The target was thioredoxin from Streptomyces.

Target sequence: MSLPSTRRFSKPRSPVLVAFGATWCGPCKQMEPILEDIAATYDGKAAVVRVDIDESPNTTRKYGIKSVPTHLMFRQGQKAGAQQGVTSKDTLVNLLDPLS

Starting nanobody (VHH), numbered sequentially along the chain: QVQLQESGGGSVQAGGSLRLSCVASGSVSGIQGTDWYRQAPGKQRELVAGIRSDGSTYYGDFVKGRFTISRDNAKNTVYLQMDSLKPEDTAVYYCAAGVAQGPGSMERYWGHGTQVTVSS

Predicted starting complex, target first:
């Protein structure tokens, strides 16, 4: 699955959490249940998008992704935060919804 | 850090064989899997084959049984045996490793590539 252009992430008012990963990445698989839970919790309020770094090398390079999993937060088309490595749901929710 | 060096490329006539090698050096104990990709001029990079740390293997659809990936852990080397080569296999072949970087993060390292040219 290729990463959409930045215009897809820039849809007004809807935040996007972008999860960079790879099929060979065990830690990325560990994150999947957390990402599913967040996607369900924020359905209609925010999007969770997966990017495979091998399938989307131009996007990976554009955002300087050196390791996986890495999560980028976009608000109103702009990168608003980043988190590297396996982490908790609470950490990603704080990234997605910092006033919660 | 991991460095990867491909070798074994060259020119061969259609129907011929080549064996590519990918030698890893540096912090190799963290390698969790190694893949071969190829890229022909004007085309997107595509997966050829991969081998994971558990020994499982996978191949791109175009391979159709002509290539075999294998590993020699004592030499930190992954091989790609390419048989029944076709002109369409002409490309630069790259190896890539997924490497653990502590308990929850992995990095991707790429070699510099080796040219394979198959003439009709």
């Amino acid at each position: 699955m290729s990463l959409p252009s930045t215009r897809r992430f820039s849809k007004p008012r809807s935040p996007v959490l972008v999860a960079f990963g790879a099929t060979w990445c065990g830690p990325c698989k560990q994150m999947e249940p957390i990402l599913e839970d967040i996607a369900a919790t924020y359905d209609g309020k925010a999007a969770v998008v997966r990017v495979d770094i091998d399938e989307s090398p131009n996007t990976t390079r554009k955002y300087g992704i050196k390791s996986v999993p890495t999560h980028l937060m976009f608000r109103q088309g702009q990168k608003a935060g980043a988190q590297q490595g396996v982490t908790s749901k609470d950490t990603l929710v704080n990234l997605l919804d910092p006033l919660s | 850090q991991v460095q990867l060096q491909e070798s074994g490329g060259g020119s061969v006539q259609a129907g011929g064989s080549l064996r590519l090698s990918c030698v890893a050096s540096g912090s190799v104990s963290g390698i969790q899997g190694t893949d071969w990709y190829r890229q022909a001029p004007g085309k997107q990079r595509e997966l050829v084959a991969g081998i994971r740390s558990d020994g499982s293997t996978y191949y791109g659809d175009f391979v159709k049984g002509r290539f075999t990936i294998s590993r020699d852990n004592a030499k930190n080397t992954v091989y790609l045996q390419m048989d029944s080569l076709k002109p369409e296999d002409t490309a630069v072949y790259y190896c890539a490793a997924g490497v653990a970087q502590g308990p929850g993060s992995m990095e991707r390292y790429w070699g510099h590539g080796t040219q394979v040219t198959v003439s009709s």

All structures and binding outcomes described here were computed rather than measured.

Judged against the starting nanobody, which served as the first template, Glu107Gln/Arg108Phe conferred greatly diminished predicted binding. In the template's CDR3, Glu107 lay against the target's Ser67, while Arg108 rested on the target's Trp24 and formed a salt bridge with its Asp54. The mutant could not be placed reliably on the target, so the cause remained unclear.

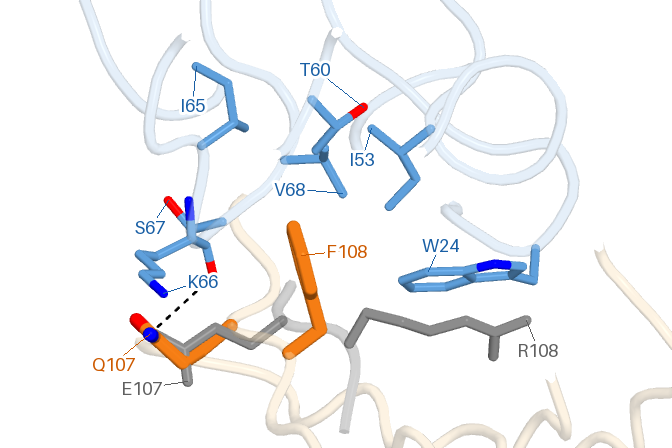
Arg108Phe and Glu107Gln near the target's Trp24, Lys66 and Ser67, with old side chains in gray, new ones in orange and target residues in blue. The close-ups each come from a single predicted structure, whose polar contacts are dashed; the text follows the consensus of the predictions, so the two can differ.

The Asp35Thr/Arg108Pro mutant was predicted to be far less able to bind. It removed a CDR1 carboxylate that lay near the like-charged Asp54 of the target, but also gave up the Arg108 salt bridge and, with proline, a backbone NH. No dependable pose emerged to separate these effects.

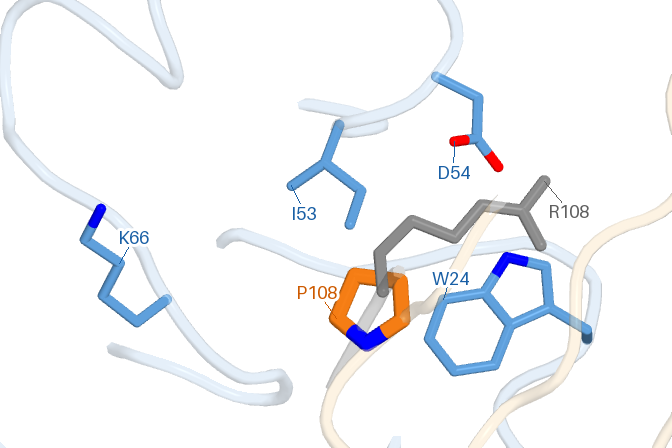
Arg108Pro with the target's Trp24, Ile53, Asp54 and Lys66.

In the modelled complex, Gly104Trp/Met106Val bound much less favorably than the template. The original CDR3 residues made backbone hydrogen bonds to target loops, Gly104 to Val86 and Met106 to Val68, and the methionine also covered the target's Trp24, Cys25 and Pro27. The mutant's position was again uncertain. A tryptophan may have been hard to accommodate where the backbones approached so closely, although that mutation was not tested alone.

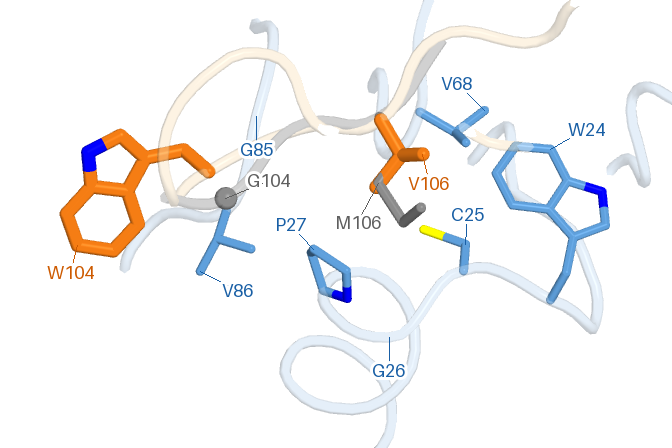
Met106Val and Gly104Trp beside the target's Trp24, Pro27, Val68 and Val86.

For Ser105Val/Arg108Ile, the predicted outcome was a gain of affinity, and this mutant became the template. Val105 gave up the serine's hydrogen bond to the target's Ser67 and only grazed the surface. Ile108 abandoned the arginine's partners, settling against the target's Ile53, Lys66 and Ser67 and forming a backbone hydrogen bond with Lys66. Framework residues Tyr37 and Gln44 also gained contact with Pro57 and Asn58 in a target helix. Nonpolar packing and backbone pairing may have outweighed the lost salt bridge, but the gain belonged to the two mutations together.

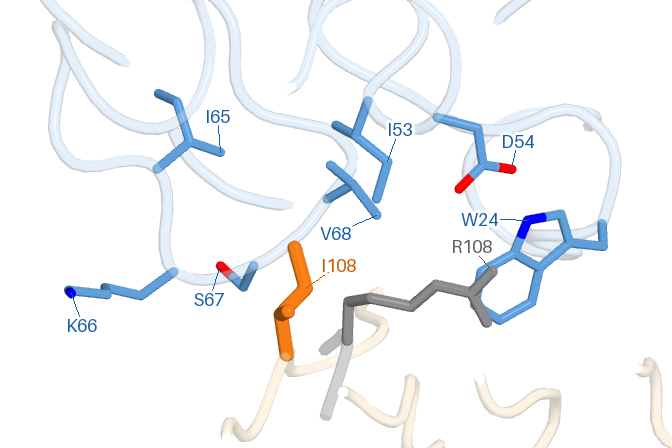
Arg108Ile among the target's Trp24, Ile53, Asp54, Lys66 and Ser67.

With Gly33Leu/Gly104Ser, the computed strength of binding shrank sharply. In CDR1, Leu33 pressed on the target's Trp24, which the glycine had scarcely reached, while neighboring Gln32 lost contact with that ring. Ser104 kept the backbone bond to the target's Val86 and added packing against it. These contacts did not account for so large a loss.

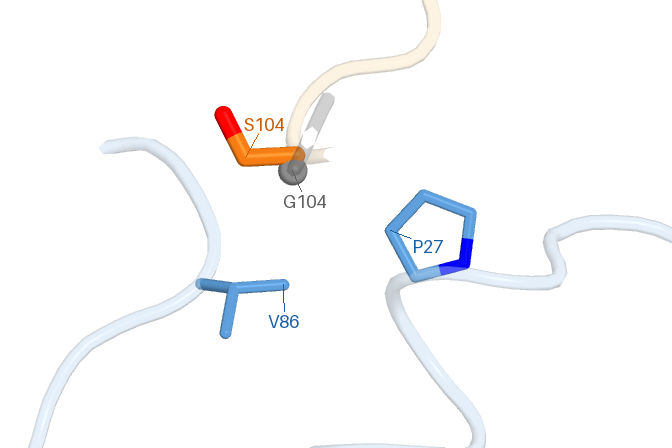
Gly104Ser with the target's Pro27 and Val86.

Gly33Ala/Tyr58Lys was expected to improve binding, and both mutations were carried forward. Ala33 brought a methyl group against the target's Trp24, again at the expense of the Gln32 contact. In CDR2, Tyr58 had had no consistent partner, whereas Lys58 formed a salt bridge with the target's Glu55. A small nonpolar group beside the ring and a positive charge beside the acidic loop were both plausible benefits, though neither was isolated.

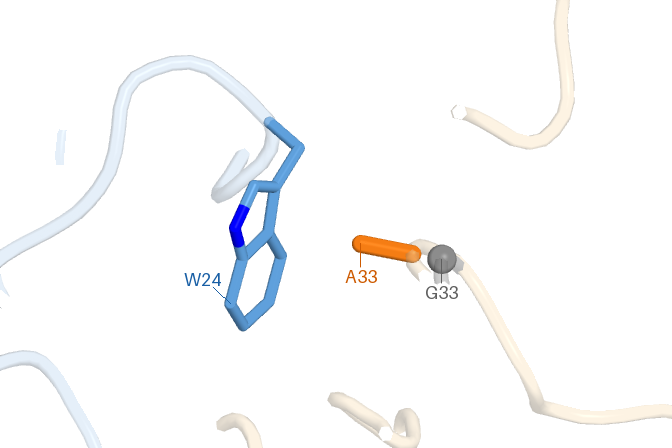
Gly33Ala beside the target's Trp24.

Relative to this new template, Met106Ser/Glu107Gln conferred essentially no change in predicted binding and was not retained. Ser106 kept the backbone bond to the target's Val68 and the contact with Trp24, but lost Cys25 and Pro27. Gln107 formed a hydrogen bond to the backbone of the target's Lys66, which the glutamate had only brushed. Either the changes offset one another or the long methionine contributed little.

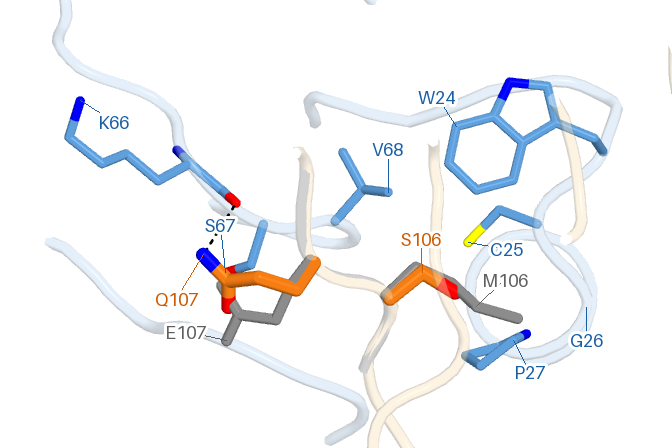
Met106Ser and Glu107Gln near the target's Trp24, Pro27, Lys66 and Val68.

The Val105Tyr mutant was predicted to be about as able to bind as the template, so valine stayed. Val105 had by now come to rest on the target's Gly85, whereas the tyrosine merely skimmed that residue, Pro27 and the Ser67–Pro69 loop. The larger ring apparently found no snug site.

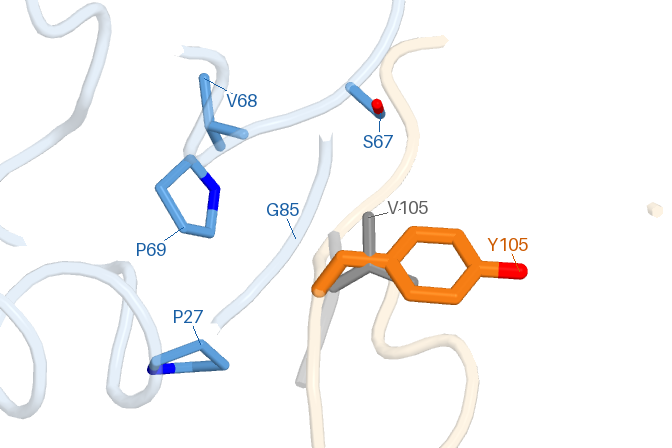
Val105Tyr with the target's Pro27, Ser67, Val68, Pro69 and Gly85.

In the modelled complex, Glu107Lys bound about as favorably as the template and was set aside. Both side chains made only glancing contact with the target's Lys66 and Ser67. Tolerance of a full charge reversal suggested that this position lay largely outside the interface.

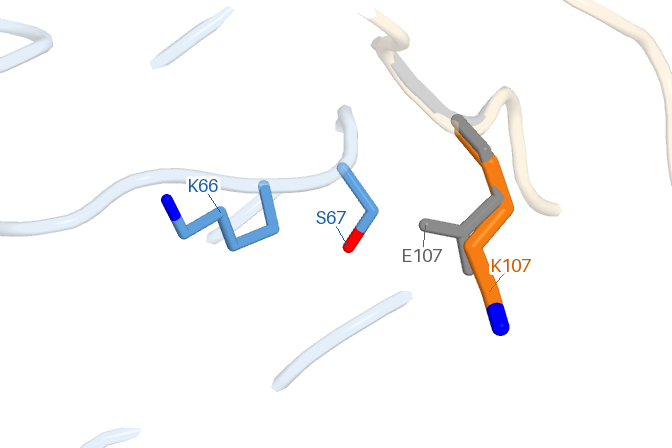
Glu107Lys near the target's Lys66 and Ser67.

For Arg52Ser/Ile108Phe, the prediction was a large loss of affinity. Arg52 in the template's CDR2 lay on the target's Trp24 and formed a salt bridge with Asp54; serine lost the bridge and hardly reached the ring. The binder's Lys58 switched from Glu55 to Asp54. Phe108 preserved the isoleucine's contacts and added the target's Thr60 and Ile65. Loss of the arginine was therefore the more visible defect, although crowding by phenylalanine could not be excluded.

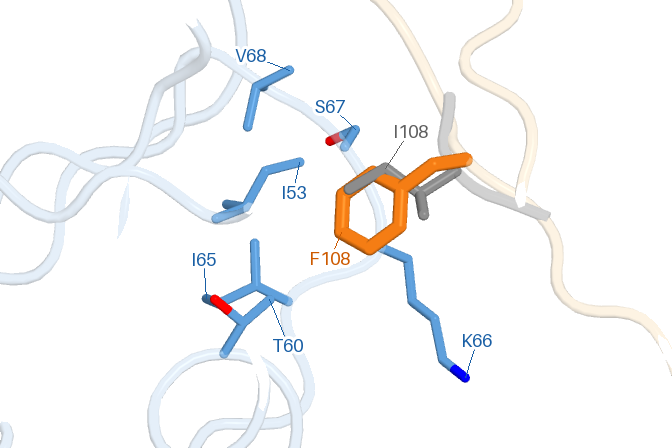
Ile108Phe among the target's Ile53, Thr60, Ile65, Lys66 and Ser67.

With Asp35Asn/Ile108Pro, the modelled strength of binding fell steeply. Asn35 removed the like-charge pairing with the target's Asp54 but only grazed Trp24. Pro108 lay on the target's Trp24 and Ile53 and, lacking an amide hydrogen, made no backbone bond to Lys66. The nanobody shifted, and its framework residues Tyr37, Gln44 and Arg45 lost their contacts with the target's Pro57 and Asn58.

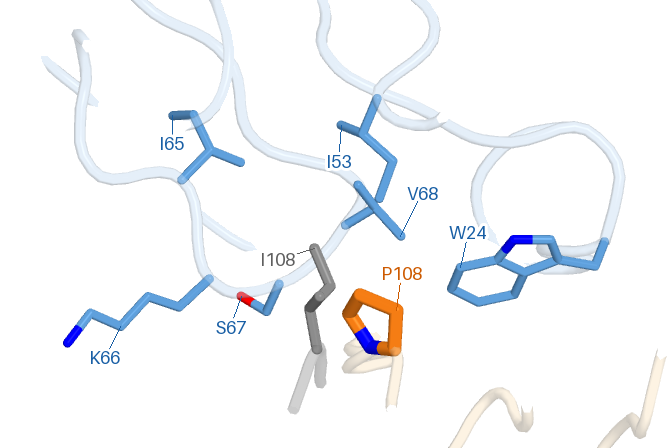
Ile108Pro with the target's Trp24, Ile53, Lys66 and Ser67.

Arg52Met/Ile108Asp was expected to weaken binding severely. Methionine could not reproduce the arginine's salt bridge to the target's Asp54, and aspartate put a charge where isoleucine had packed against the target's Ile53. Either could have been costly, but the mutant yielded no trustworthy pose.

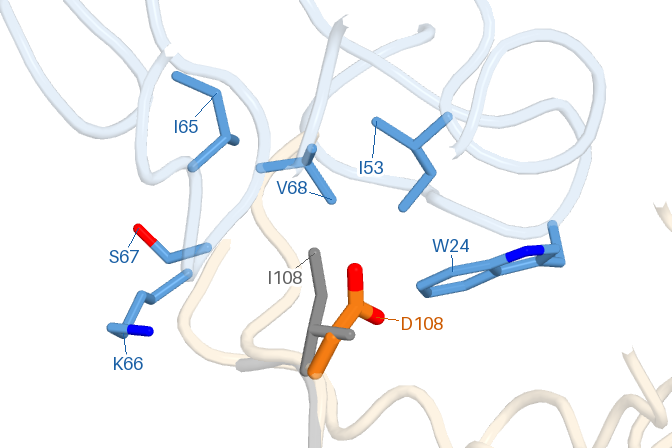
Ile108Asp, laid onto the template's pose, with the target's Trp24, Ile53 and Lys66.

Judged against the template, Ile108Glu alone conferred greatly diminished predicted binding. The glutamate hydrogen-bonded to the target's Trp24 and still touched Ile53, but it lost the Lys66 backbone bond and lay near the negatively charged Asp54. The pose shifted, and the framework again lost its contacts with the target's Pro57 and Asn58. This suggested that Ile108 helped to hold the whole nanobody in position.

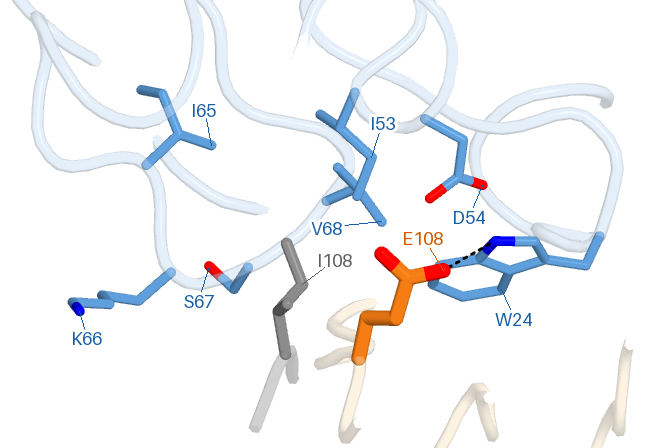
Ile108Glu near the target's Trp24, Ile53, Asp54 and Lys66.

The Asp35Trp mutant was predicted to be far less able to bind. Trp35 packed against the target's Trp24 and removed the apparent repulsion with Asp54, yet the binder's Arg52 lost its salt bridge to that aspartate. The bulky ring may have disturbed the arginine, or Asp35 may have helped to orient it.

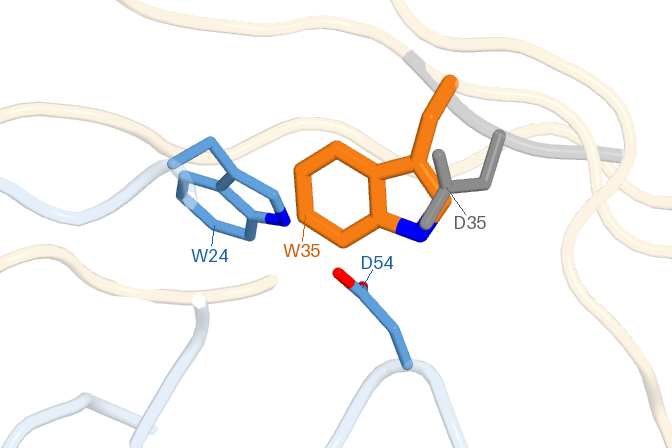
Asp35Trp with the target's Trp24 and Asp54.

In the modelled complex, the CDR3 mutant Gly98Trp bound less favorably than the template. The glycine had barely met the target's Trp24, while tryptophan spread across Trp24, Ile53 and Lys66–Val68. However, the binder's Tyr37 lost both its hydrogen bond to the target's Asp54 and its packing on Pro57. The added bulk seemed to buy new contacts by displacing more useful ones.

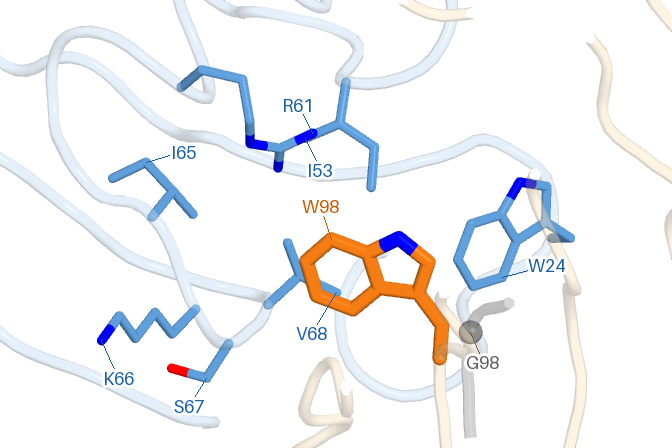
Gly98Trp among the target's Trp24, Ile53, Lys66, Ser67 and Val68.

For Ile108Asn, the computed outcome was a large loss of affinity, with no reliable placement on the target. Asparagine is uncharged and fairly close to isoleucine in size, so the result suggested that the site formed by the target's Ile53, Lys66 and Ser67 favored nonpolar packing, beyond simply rejecting negative charge.

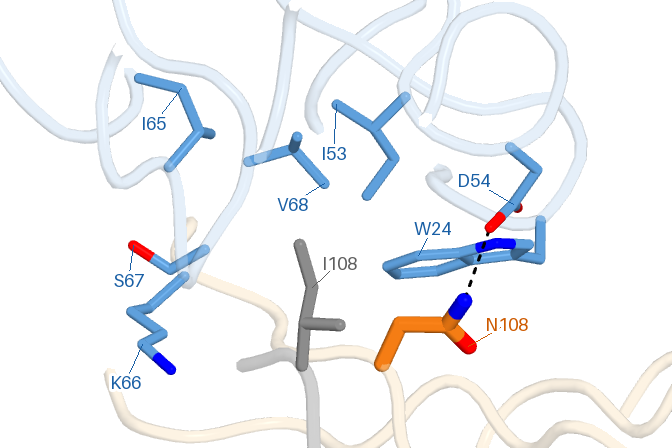
Ile108Asn with the target's Ile53, Asp54, Lys66 and Ser67.

With Met106Val alone, the predicted strength of binding grew, and the mutation was kept. Valine gave up the target's Cys25 but retained Trp24, Pro27 and the backbone bond to Val68, while the binder's Gln32 regained contact with Trp24. A compact, β-branched side chain may have steadied the backbone pairing while preserving nonpolar contact. The result also pointed to Gly104Trp as the likelier liability in the earlier Gly104Trp/Met106Val mutant, although the template had since changed.

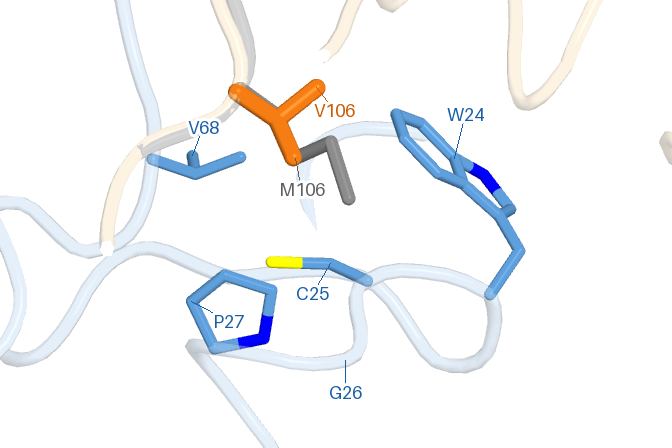
Met106Val beside the target's Trp24, Cys25, Pro27 and Val68.

Arg52Tyr/Val106Phe was expected to weaken binding greatly. Tyr52 still lay on the target's Trp24 but could not form the salt bridge to Asp54, and the binder's Tyr37 also lost its hydrogen bond to that residue. Phe106 kept the valine's contacts and added the target's Cys25. The lost interactions with Asp54 offered the readier explanation, though the two mutations were not separated.

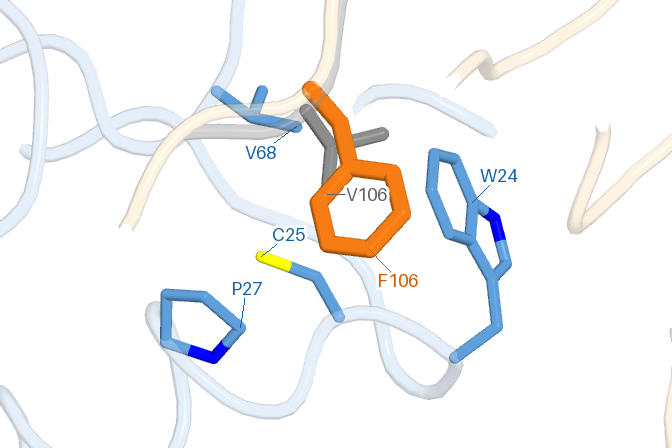
Val106Phe with the target's Trp24, Cys25, Pro27 and Val68.

The best design overall thus carried Gly33Ala/Tyr58Lys/Ser105Val/Met106Val/Arg108Ile. It was predicted to bind far better than the starting nanobody, with a confidently modelled interface.

Final sequence: QVQLQESGGGSVQAGGSLRLSCVASGSVSGIQATDWYRQAPGKQRELVAGIRSDGSTKYGDFVKGRFTISRDNAKNTVYLQMDSLKPEDTAVYYCAAGVAQGPGVVEIYWGHGTQVTVSS

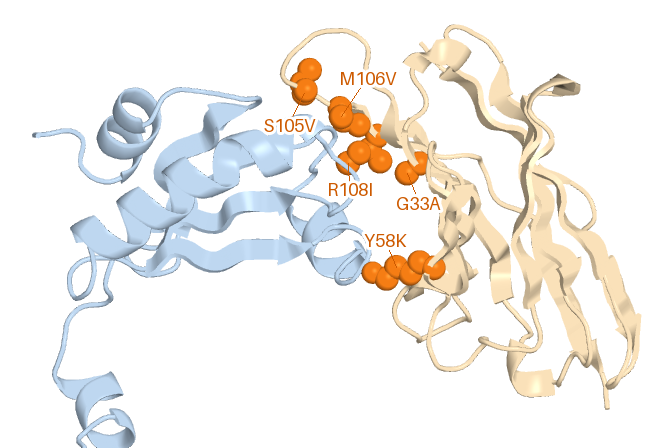
The final complex, with the target in pale blue, the nanobody in pale orange and side chains that differ from the start as orange spheres.

Taken together, the predictions favored a CDR3 that paired its backbone with the target's loops, through Gly104 to Val86, Val106 to Val68 and Ile108 to Lys66. Compact nonpolar side chains suited this stretch, with valine at binder position 106 against the target's Trp24 and Pro27, and isoleucine at 108 against its Ile53. Binder positions 105 and 107 were more permissive.

Elsewhere, the favored arrangement surrounded the target's Trp24 with the binder's Gln32, Ala33 and Arg52, and met the acidic Asp54 and Glu55 with the positive charges of Arg52 and Lys58. Framework residues Tyr37, Gln44 and Arg45 rested on the target helix bearing Pro57, Asn58 and Arg61.

The predictions argued against acidic or small polar residues at binder position 108 and against tryptophan at 35 or 98. Proline at 108 and replacements of Arg52 or Gly104 were also disfavored, though only ever in double mutants. Added contacts did not by themselves improve predicted binding, and the target appeared to prefer modest side chains that left the backbone pairing, salt bridges and framework contacts intact.